A phenylalanine on one helix of the target, with a tryptophan a turn away, gives this site its character. The target is a DUF6573 family protein from Ralstonia pickettii, possibly a single domain of it, and the binder is a 74-residue minibinder. Every structure described here is computed, and every gain, loss or tie is likewise an estimate rather than a measurement.

Target sequence: MQGDLFPKEFRQSVETTLCVGESRAKQIADRVLVPVSEALSRECAFKVPVALSSAAWEECVEWAEATTQEALWGVLFAALGAIRGMDRKTDSADFEVQRVASAEASASPVRLKVIVGPGDKREPVLTIYLADEV

Starting binder sequence: GEEEREELKERYRELKRKEWEVLKAAEGNRPKGREALKEFSEIYEEFIERHPEMREIIPEEDPKAILFPPPYVQ

This is the structural model for those sequences.
């Protein structure tokens, strides 16, 4: 166990990413964050925990009602592409997903942001927000 | 040497660019996305097998590789 709770670099980043005062576990218990199952996140090649804000979940996943798992996979896969294409020095990336499960001509894009930050034990975690939310 | 190390970094960057293009083209198509992830996992694994020094180079070149399972960081 590390005796130092935060490296100085993480502390500054955390203060700018809105996690002040509440643990990730509490945010999940309060439904502020919706955790993604380990199985699904691993299917998209993520090694670390992934969660969506409740707003992002409602906008992109719950909206798709009949194809919730496909919509969630689509969000995760787009986030993966955004992370793999981003500058090595940044801790966030903006990306878009389409709000329809099918590739219909009337798709509604939703702007999202994926952020790498420390979890409750300072492990790397990923959180996906609506772009305007953070 | 140092020249060879820099060449390997550039090859890794090129692989990442190609992967990104393929992943972007597969958005919205889960079977295609799964296949792309599998294909690139094999490509990276072979690259690292041929050049074991990449296990040290990748974390330096791409700190975000720790977010993904091997072969990116093994």
């Amino acid at each position: 166990m590390q005796g130092d709770l935060f490296p100085k670099e993480f502390r500054q980043s955390v203060e700018t990413t809105l996690c002040v005062g509440e643990s990730r576990a509490k945010q999940i218990a309060d439904r502020v964050l919706v955790p993604v199952s380990e199985a699904l996140s691993r299917e998209c090649a993520f090694k670390v925990p992934v969660a969506l804000s409740s707003a992002a979940w409602e906008e992109c996943v719950e909206w798709a009602e009949a194809t919730t798992q496909e919509a969630l996979w689509g969000v995760l896969f787009a986030a993966l592409g955004a992370i793999r294409g981003m500058d090595r020095k940044t801790d966030s990336a903006d990306f878009e997903v389409q709000r329809v499960a099918s590739a219909e001509a009337s798709a509604s894009p939703v702007r999202l942001k994926v952020i790498v930050g420390p979890g409750d034990k300072r492990e790397p975690v990923l959180t996906i927000y609506l772009a305007d939310e953070v | 040497g140092e020249e060879e190390r820099e060449e390997l970094k550039e090859r890794y960057r090129e692989l990442k660019r190609k992967e990104w293009e393929v992943l972007k083209a597969a958005e919205g198509n889960r079977p295609k996305g799964r296949e792309a992830l599998k294909e690139f996992s094999e490509i990276y694994e072979e690259f690292i097998e041929r050049h074991p020094e990449m296990r040290e180079i990748i974390p330096e070149e791409d700190p975000k590789a720790i977010l993904f399972p091997p072969p990116y960081v093994q």

That phenylalanine is Phe77, and its helix also carries the target's Trp73, Leu80 and Arg84. In the starting model, the binder's Leu23, Ala26, Glu27 and Leu37 surround Phe77, while its Arg30 and Arg34 form salt bridges with acidic target residues nearby. The binder's fourth helix and tail lie along the target's loops. Each design makes one substitution in the working design, the best binder up to that point.

## Design 1: Phe68→Leu

Phe68→Leu, in the binder's tail, is examined first, and it diminishes predicted binding. The phenylalanine lies against the target's Ala45, Phe46, Leu80, Ile83 and Arg84. Leucine keeps most of these partners but loses Ala45, and a new contact between the binder's Trp20 and the target's Arg84 does not compensate. This largely hydrophobic patch seems better filled by a broad aromatic ring.

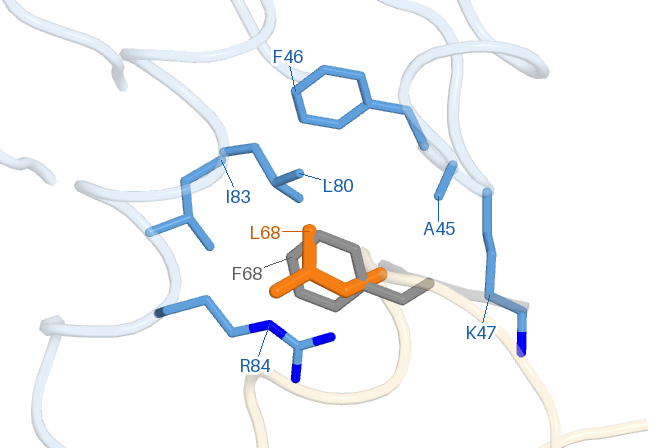
Phe68→Leu beside the target's Ala45, Phe46, Leu80, Ile83 and Arg84, with the old side chain gray, the new one orange and target residues blue. The close-ups each come from a single predicted structure, whose polar contacts are dashed; only those that persist from model to model count as bonds in the text.

## Design 2: Asn29→Trp

The Asn29→Trp variant's engagement with the target is predicted to fade sharply. Both residues only graze the target's Trp73 from the loop before the binder's second helix. The losses come elsewhere: the binder's Glu27 leaves the target's Phe77 and Ala78, and its Glu60 loses a backbone hydrogen bond to the target's Arg88. Although the binder's Trp20 again reaches Arg84, the pattern suggests a disturbed loop and a shifted fit.

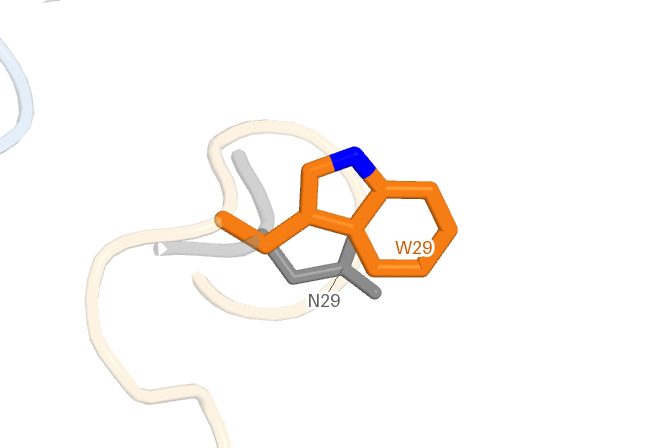
Asn29→Trp, with no target residue near enough to be drawn.

## Design 3: Leu37→Pro

Carrying Leu37→Pro, the modelled complex appears far less stable than that of the working design. Leucine extends from the binder's second helix to the target's Cys44, Phe77 and Leu80. With proline, the binder cannot be placed reliably, so there are no new contacts to compare. Proline lacks the amide hydrogen that helical bonding needs, and it probably distorts the helix while also removing a hydrophobic anchor.

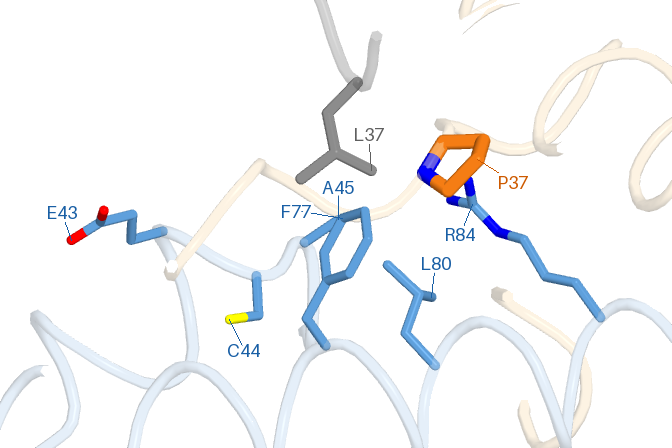
Leu37→Pro, overlaid on the earlier design's pose, with the target's Cys44, Phe77, Leu80 and neighbors.

## Design 4: Glu61→Asp

With Glu61→Asp, the predicted affinity of the binder falls. The position lies in the binder's third helix, and either acid makes only glancing contact with the target's Arg88. The neighboring binder residue, Glu60, loses its backbone hydrogen bond to that arginine. Aspartate keeps the charge but is shorter and less suited to helices, which may unsettle this segment.

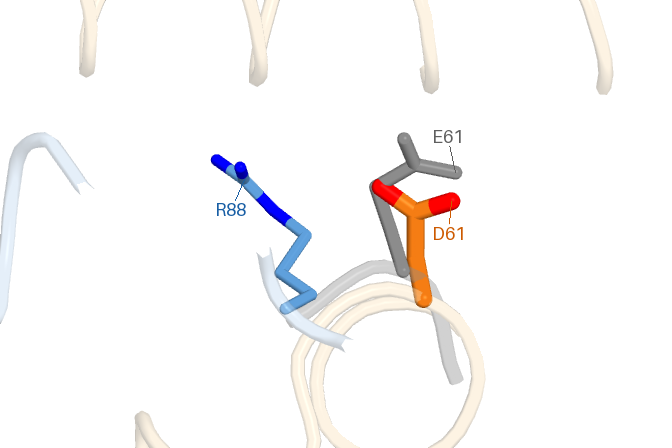
Glu61→Asp beside the target's Arg88.

## Design 5: Glu61→Gln

Here Glu61→Gln is examined, and computed binding is diminished by it. Where glutamate only brushes the target's Arg88, the glutamine residue makes a backbone hydrogen bond to it, so the contacts do not explain the decline. Since aspartate keeps the charge and glutamine the length, yet both fall short, the position may need the two properties together.

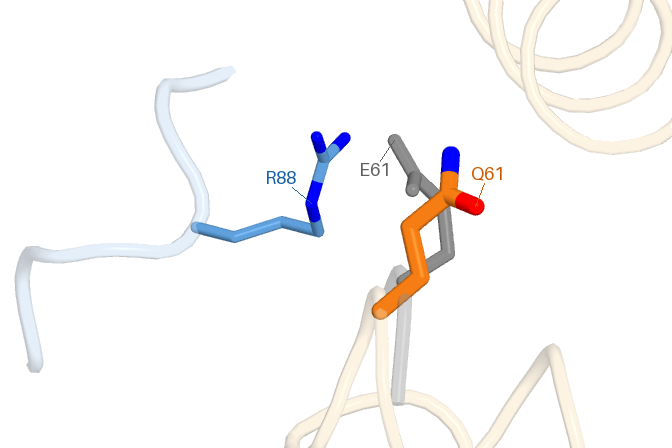
Glu61→Gln next to the target's Arg88.

## Design 6: Ala26→Leu

The Ala26→Leu variant's engagement with the target likely fades in the model. Alanine, near the end of the binder's first helix, already rests against the target's Phe77, and leucine finds no additional partner. The contacts offer no clear cause, though a methyl group may be all that fits comfortably beside the ring.

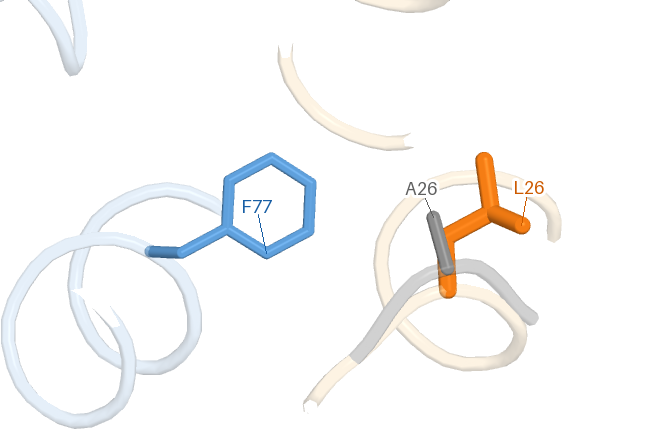
Ala26→Leu against the target's Phe77.

## Design 7: Leu23→Lys

Carrying Leu23→Lys, the complex is predicted to be much less stable. Lysine reaches from the binder's first helix to the same target residues as leucine, Phe77 and Leu80, while the binder's Phe68 loses touch with the target's Phe46. The likely cost is a charge placed against a nonpolar surface, where it gives up water without gaining an acidic partner.

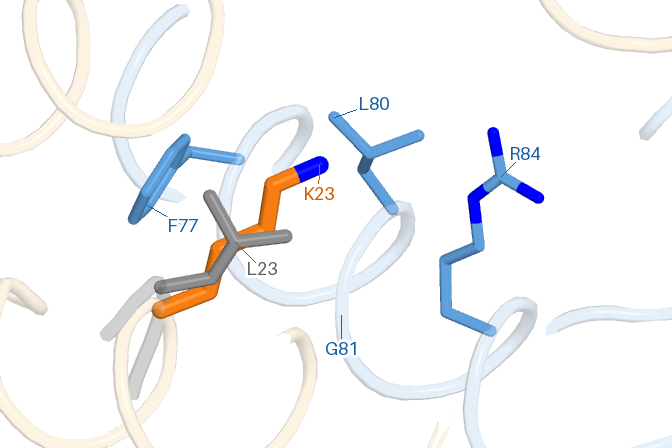
Leu23→Lys among the target's Phe77, Leu80, Gly81 and Arg84.

## Design 8: Asn29→Thr

With Asn29→Thr, computed affinity falls steeply. Threonine, like asparagine, scarcely meets the target's Trp73. The binder's Pro63 gains contact with the target's Arg88, but its Glu27 again loses the target's Ala78. Since a small polar replacement and a large aromatic one both fare so poorly, bulk alone is an unlikely explanation. Asparagine adopts backbone angles that most residues resist, and it may be holding this loop in shape.

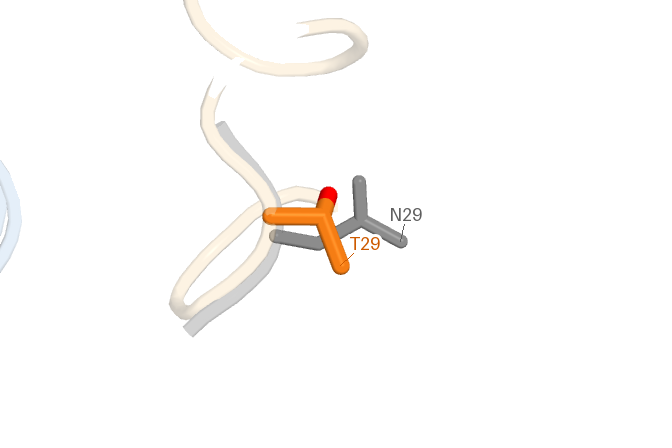
Asn29→Thr, which has no target residue close enough to show.

## Design 9: Leu23→Val

Leu23→Val is examined next, and predicted binding is diminished. Valine still touches the target's Phe77 but no longer reaches Leu80. The binder's Glu27 also slips off Phe77, and its Glu60 loses the backbone hydrogen bond to the target's Arg88. The penalty is milder than lysine's, which suggests that the position needs nonpolar character first and sufficient reach as well.

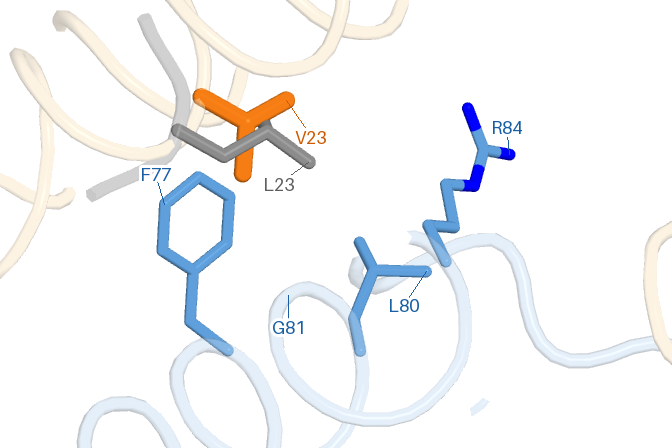
Leu23→Val with the target's Phe77, Leu80, Gly81 and Arg84.

## Design 10: Gly33→Ala

The Gly33→Ala variant's modelled engagement with the target weakens. Glycine, in the binder's second helix, hardly touches the target's Trp73 and Phe77, whereas alanine presses against both. The binder's Pro63 also picks up the target's Arg88. However, the binder's Leu23, Ala26 and Glu27 lose the target's Leu80, Phe77 and Ala78, respectively. The added methyl seems to act as a wedge, making local contact at the expense of the neighboring helix.

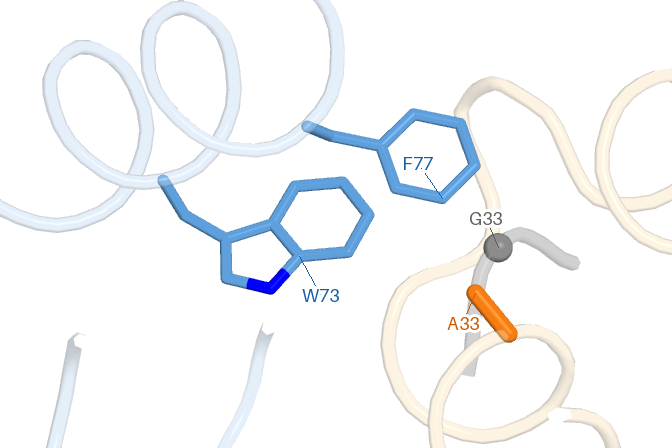
Gly33→Ala facing the target's Trp73 and Phe77.

## Design 11: Leu37→Ile

Carrying Leu37→Ile, the modelled complex appears far more stable than that of the working design. Isoleucine meets the same target residues as leucine: Cys44, Phe77 and Leu80. The binder's Pro63 gains the target's Arg88, but that also happens in Designs 8 and 10, so the contacts do not account for the improvement. Branching closer to the backbone may fit this hydrophobic surface more snugly while preserving the helix that proline probably disrupts. This becomes the working design.

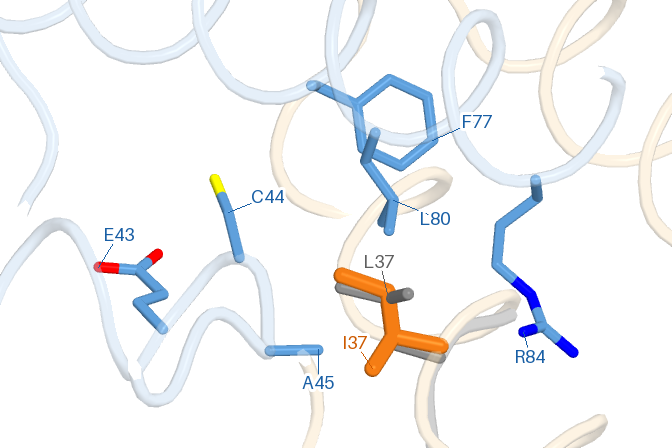
Leu37→Ile among the target's Cys44, Phe77, Leu80 and nearby residues.

## Design 12: Pro69→Tyr

With Pro69→Tyr, the predicted affinity rises. In the working design, this proline in the binder's tail touches the target's Ala45 and Lys47. Tyrosine lies against the target's Arg42, Phe46 and Lys47 and forms a backbone-to-backbone hydrogen bond with Ala45. Replacing proline frees an amide hydrogen, and an aromatic ring suits the long side chains of arginine and lysine, so both features may contribute. Tyr69 joins Ile37 in the working design.

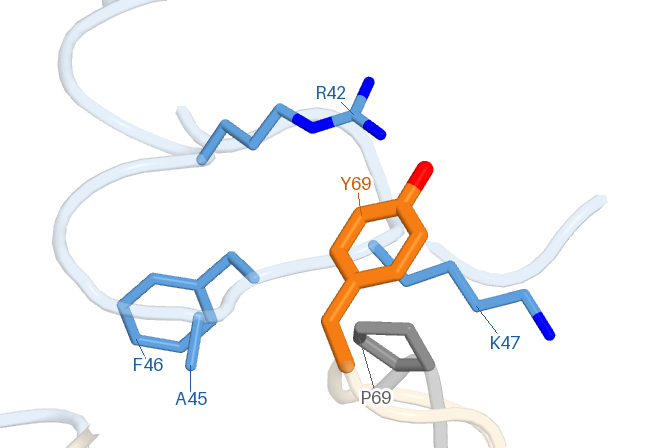
Pro69→Tyr beside the target's Arg42, Ala45, Phe46 and Lys47.

## Design 13: Leu67→Met

Here Leu67→Met is examined, and predicted binding is essentially unaffected. In the binder's fourth helix, both residues form a backbone hydrogen bond with the target's Lys47 and contact its Val48, Val116 and Pro124. Methionine also reaches the target's Leu126, while the binder's Ile37 and Tyr69 gain contact with the target's Ala45. The cost of ordering a more flexible side chain may offset these additions. The working design keeps leucine.

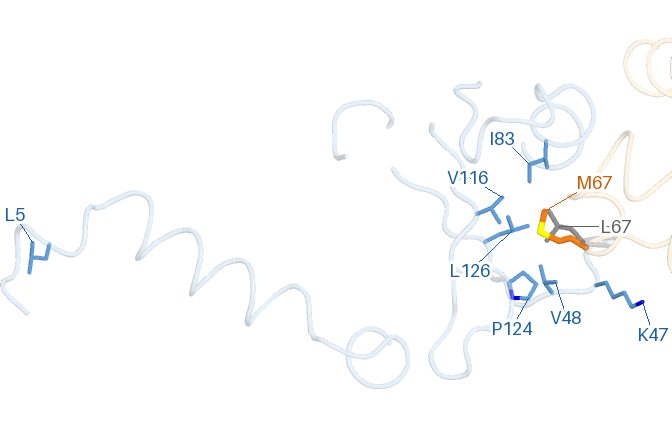
Leu67→Met with the target's Lys47, Val48, Val116, Pro124, Leu126 and neighbors.

## Design 14: Tyr12→Phe

The Tyr12→Phe variant's computed engagement with the target remains about steady. Tyrosine, in the binder's first helix, only skims the target's Arg84, and phenylalanine has no consistent target partner. The binder's Ile66 also loses the target's Leu5, with no evident penalty. The hydroxyl seems to contribute little, and the substitution is not carried forward.

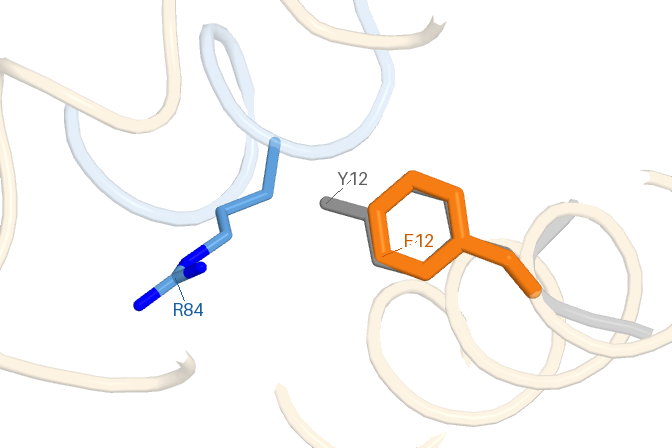
Tyr12→Phe near the target's Arg84.

## Design 15: Leu23→Phe

Carrying Leu23→Phe, the predicted complex appears about as stable as that of the working design. Leucine at this stage contacts the target's Phe77, Leu80, Gly81 and Arg84, and phenylalanine retains only Phe77 and Leu80. Taken with lysine and valine, this suggests that what matters is a nonpolar side chain long enough to span those two residues. Leucine stays.

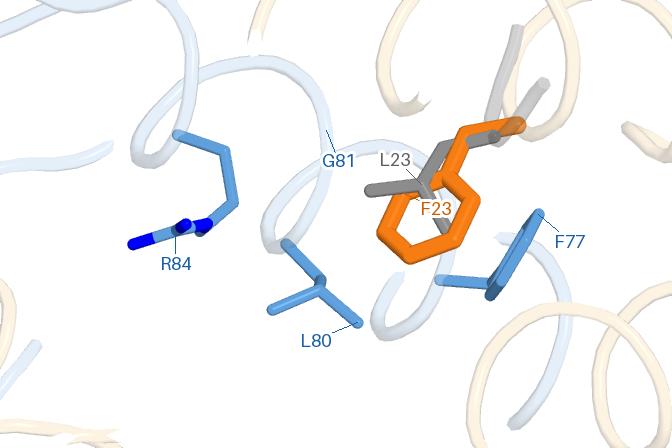
Leu23→Phe alongside the target's Phe77, Leu80, Gly81 and Arg84.

## Design 16: Ile66→Val

With Ile66→Val, predicted affinity stays roughly where it was. Isoleucine, in the binder's fourth helix, touches Leu5 near the target's amino terminus. The shorter valine gives that up and only brushes the target's Lys47. As in Design 14, the contact with Leu5 appears dispensable. The working design retains isoleucine.

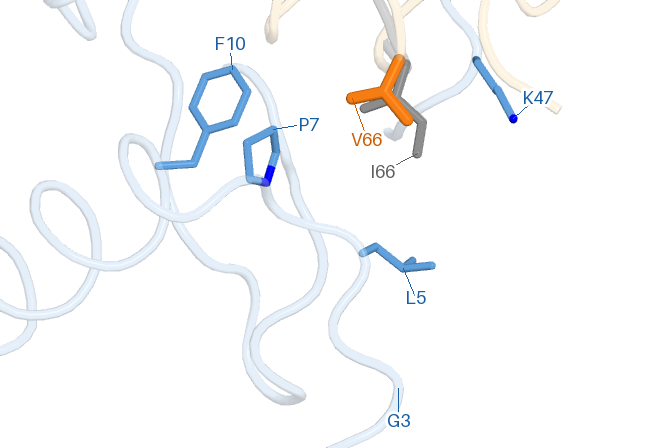
Ile66→Val with the target's Leu5, Lys47 and surrounding residues.

## Design 17: Trp20→Leu

Here Trp20→Leu is examined, and predicted binding is enhanced by it. In the starting model, this tryptophan in the binder's first helix donates a hydrogen bond to the backbone of the target's Gly81, but in the working design it only grazes Gly81 and Gly85. Leucine settles against the target's Arg84 and Gly85. Glycines leave the helix surface shallow here, and a compact side chain may sit on it more easily than a rigid indole. The substitution is carried forward.

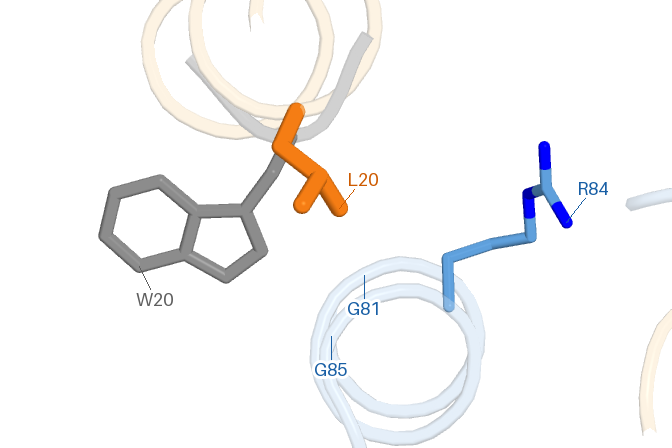
Trp20→Leu facing the target's Gly81, Arg84 and Gly85.

## What the target wants from a binder

The best design overall is Design 17, which combines Leu37→Ile, Pro69→Tyr and Trp20→Leu. It is predicted to bind far better than the starting binder, and its interface is modelled with confidence.

Final binder sequence: GEEEREELKERYRELKRKELEVLKAAEGNRPKGREAIKEFSEIYEEFIERHPEMREIIPEEDPKAILFYPPYVQ

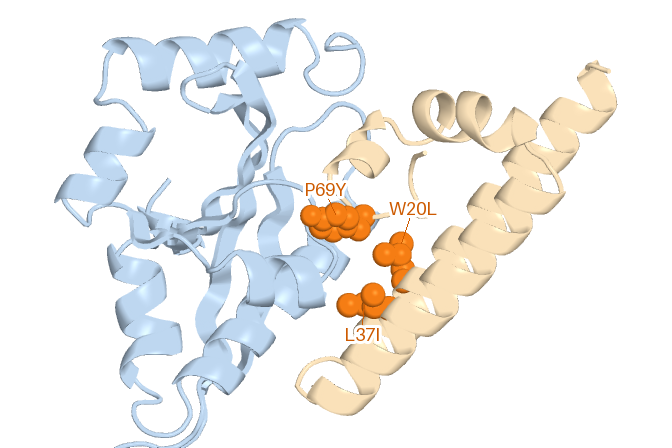
The whole final complex, with the target pale blue, the binder pale orange and the side chains that differ from the start as orange spheres.

The predictions favor a closely fitted hydrophobic center over the target's Phe77 and Leu80. On the binder, that means isoleucine at 37, leucine or phenylalanine at 23, and little bulk at Ala26 and Gly33. They also favor leucine at 20, facing the target's Arg84 and Gly85. In the binder's tail, aromatic rings do best: Phe68 between the target's Phe46 and Ile83, and Tyr69 along its Arg42 and Lys47. Binder position 67 accepts leucine or methionine, while 12 and 66 tolerate the conservative changes tried.

Polar contacts surround this center in the final model. The binder's Arg30 pairs with the target's Glu43 and Glu70, and its Arg34 with Glu43. Its Glu19 and Asp62 form salt bridges with the target's Arg84, and its Lys64 hydrogen-bonds to the backbone of the target loop around Arg88. None of these binder residues is varied, so their individual worth is untested.

The predictions argue against lysine or a short side chain at binder position 23, proline at 37, and added bulk at 26 or 33. They also favor keeping the binder's Asn29 and Glu61, which hardly touch the target yet lose ground with every replacement tried. Extra contacts alone are a poor guide at this site, where the models appear to reward side chains that fit without displacing their neighbors.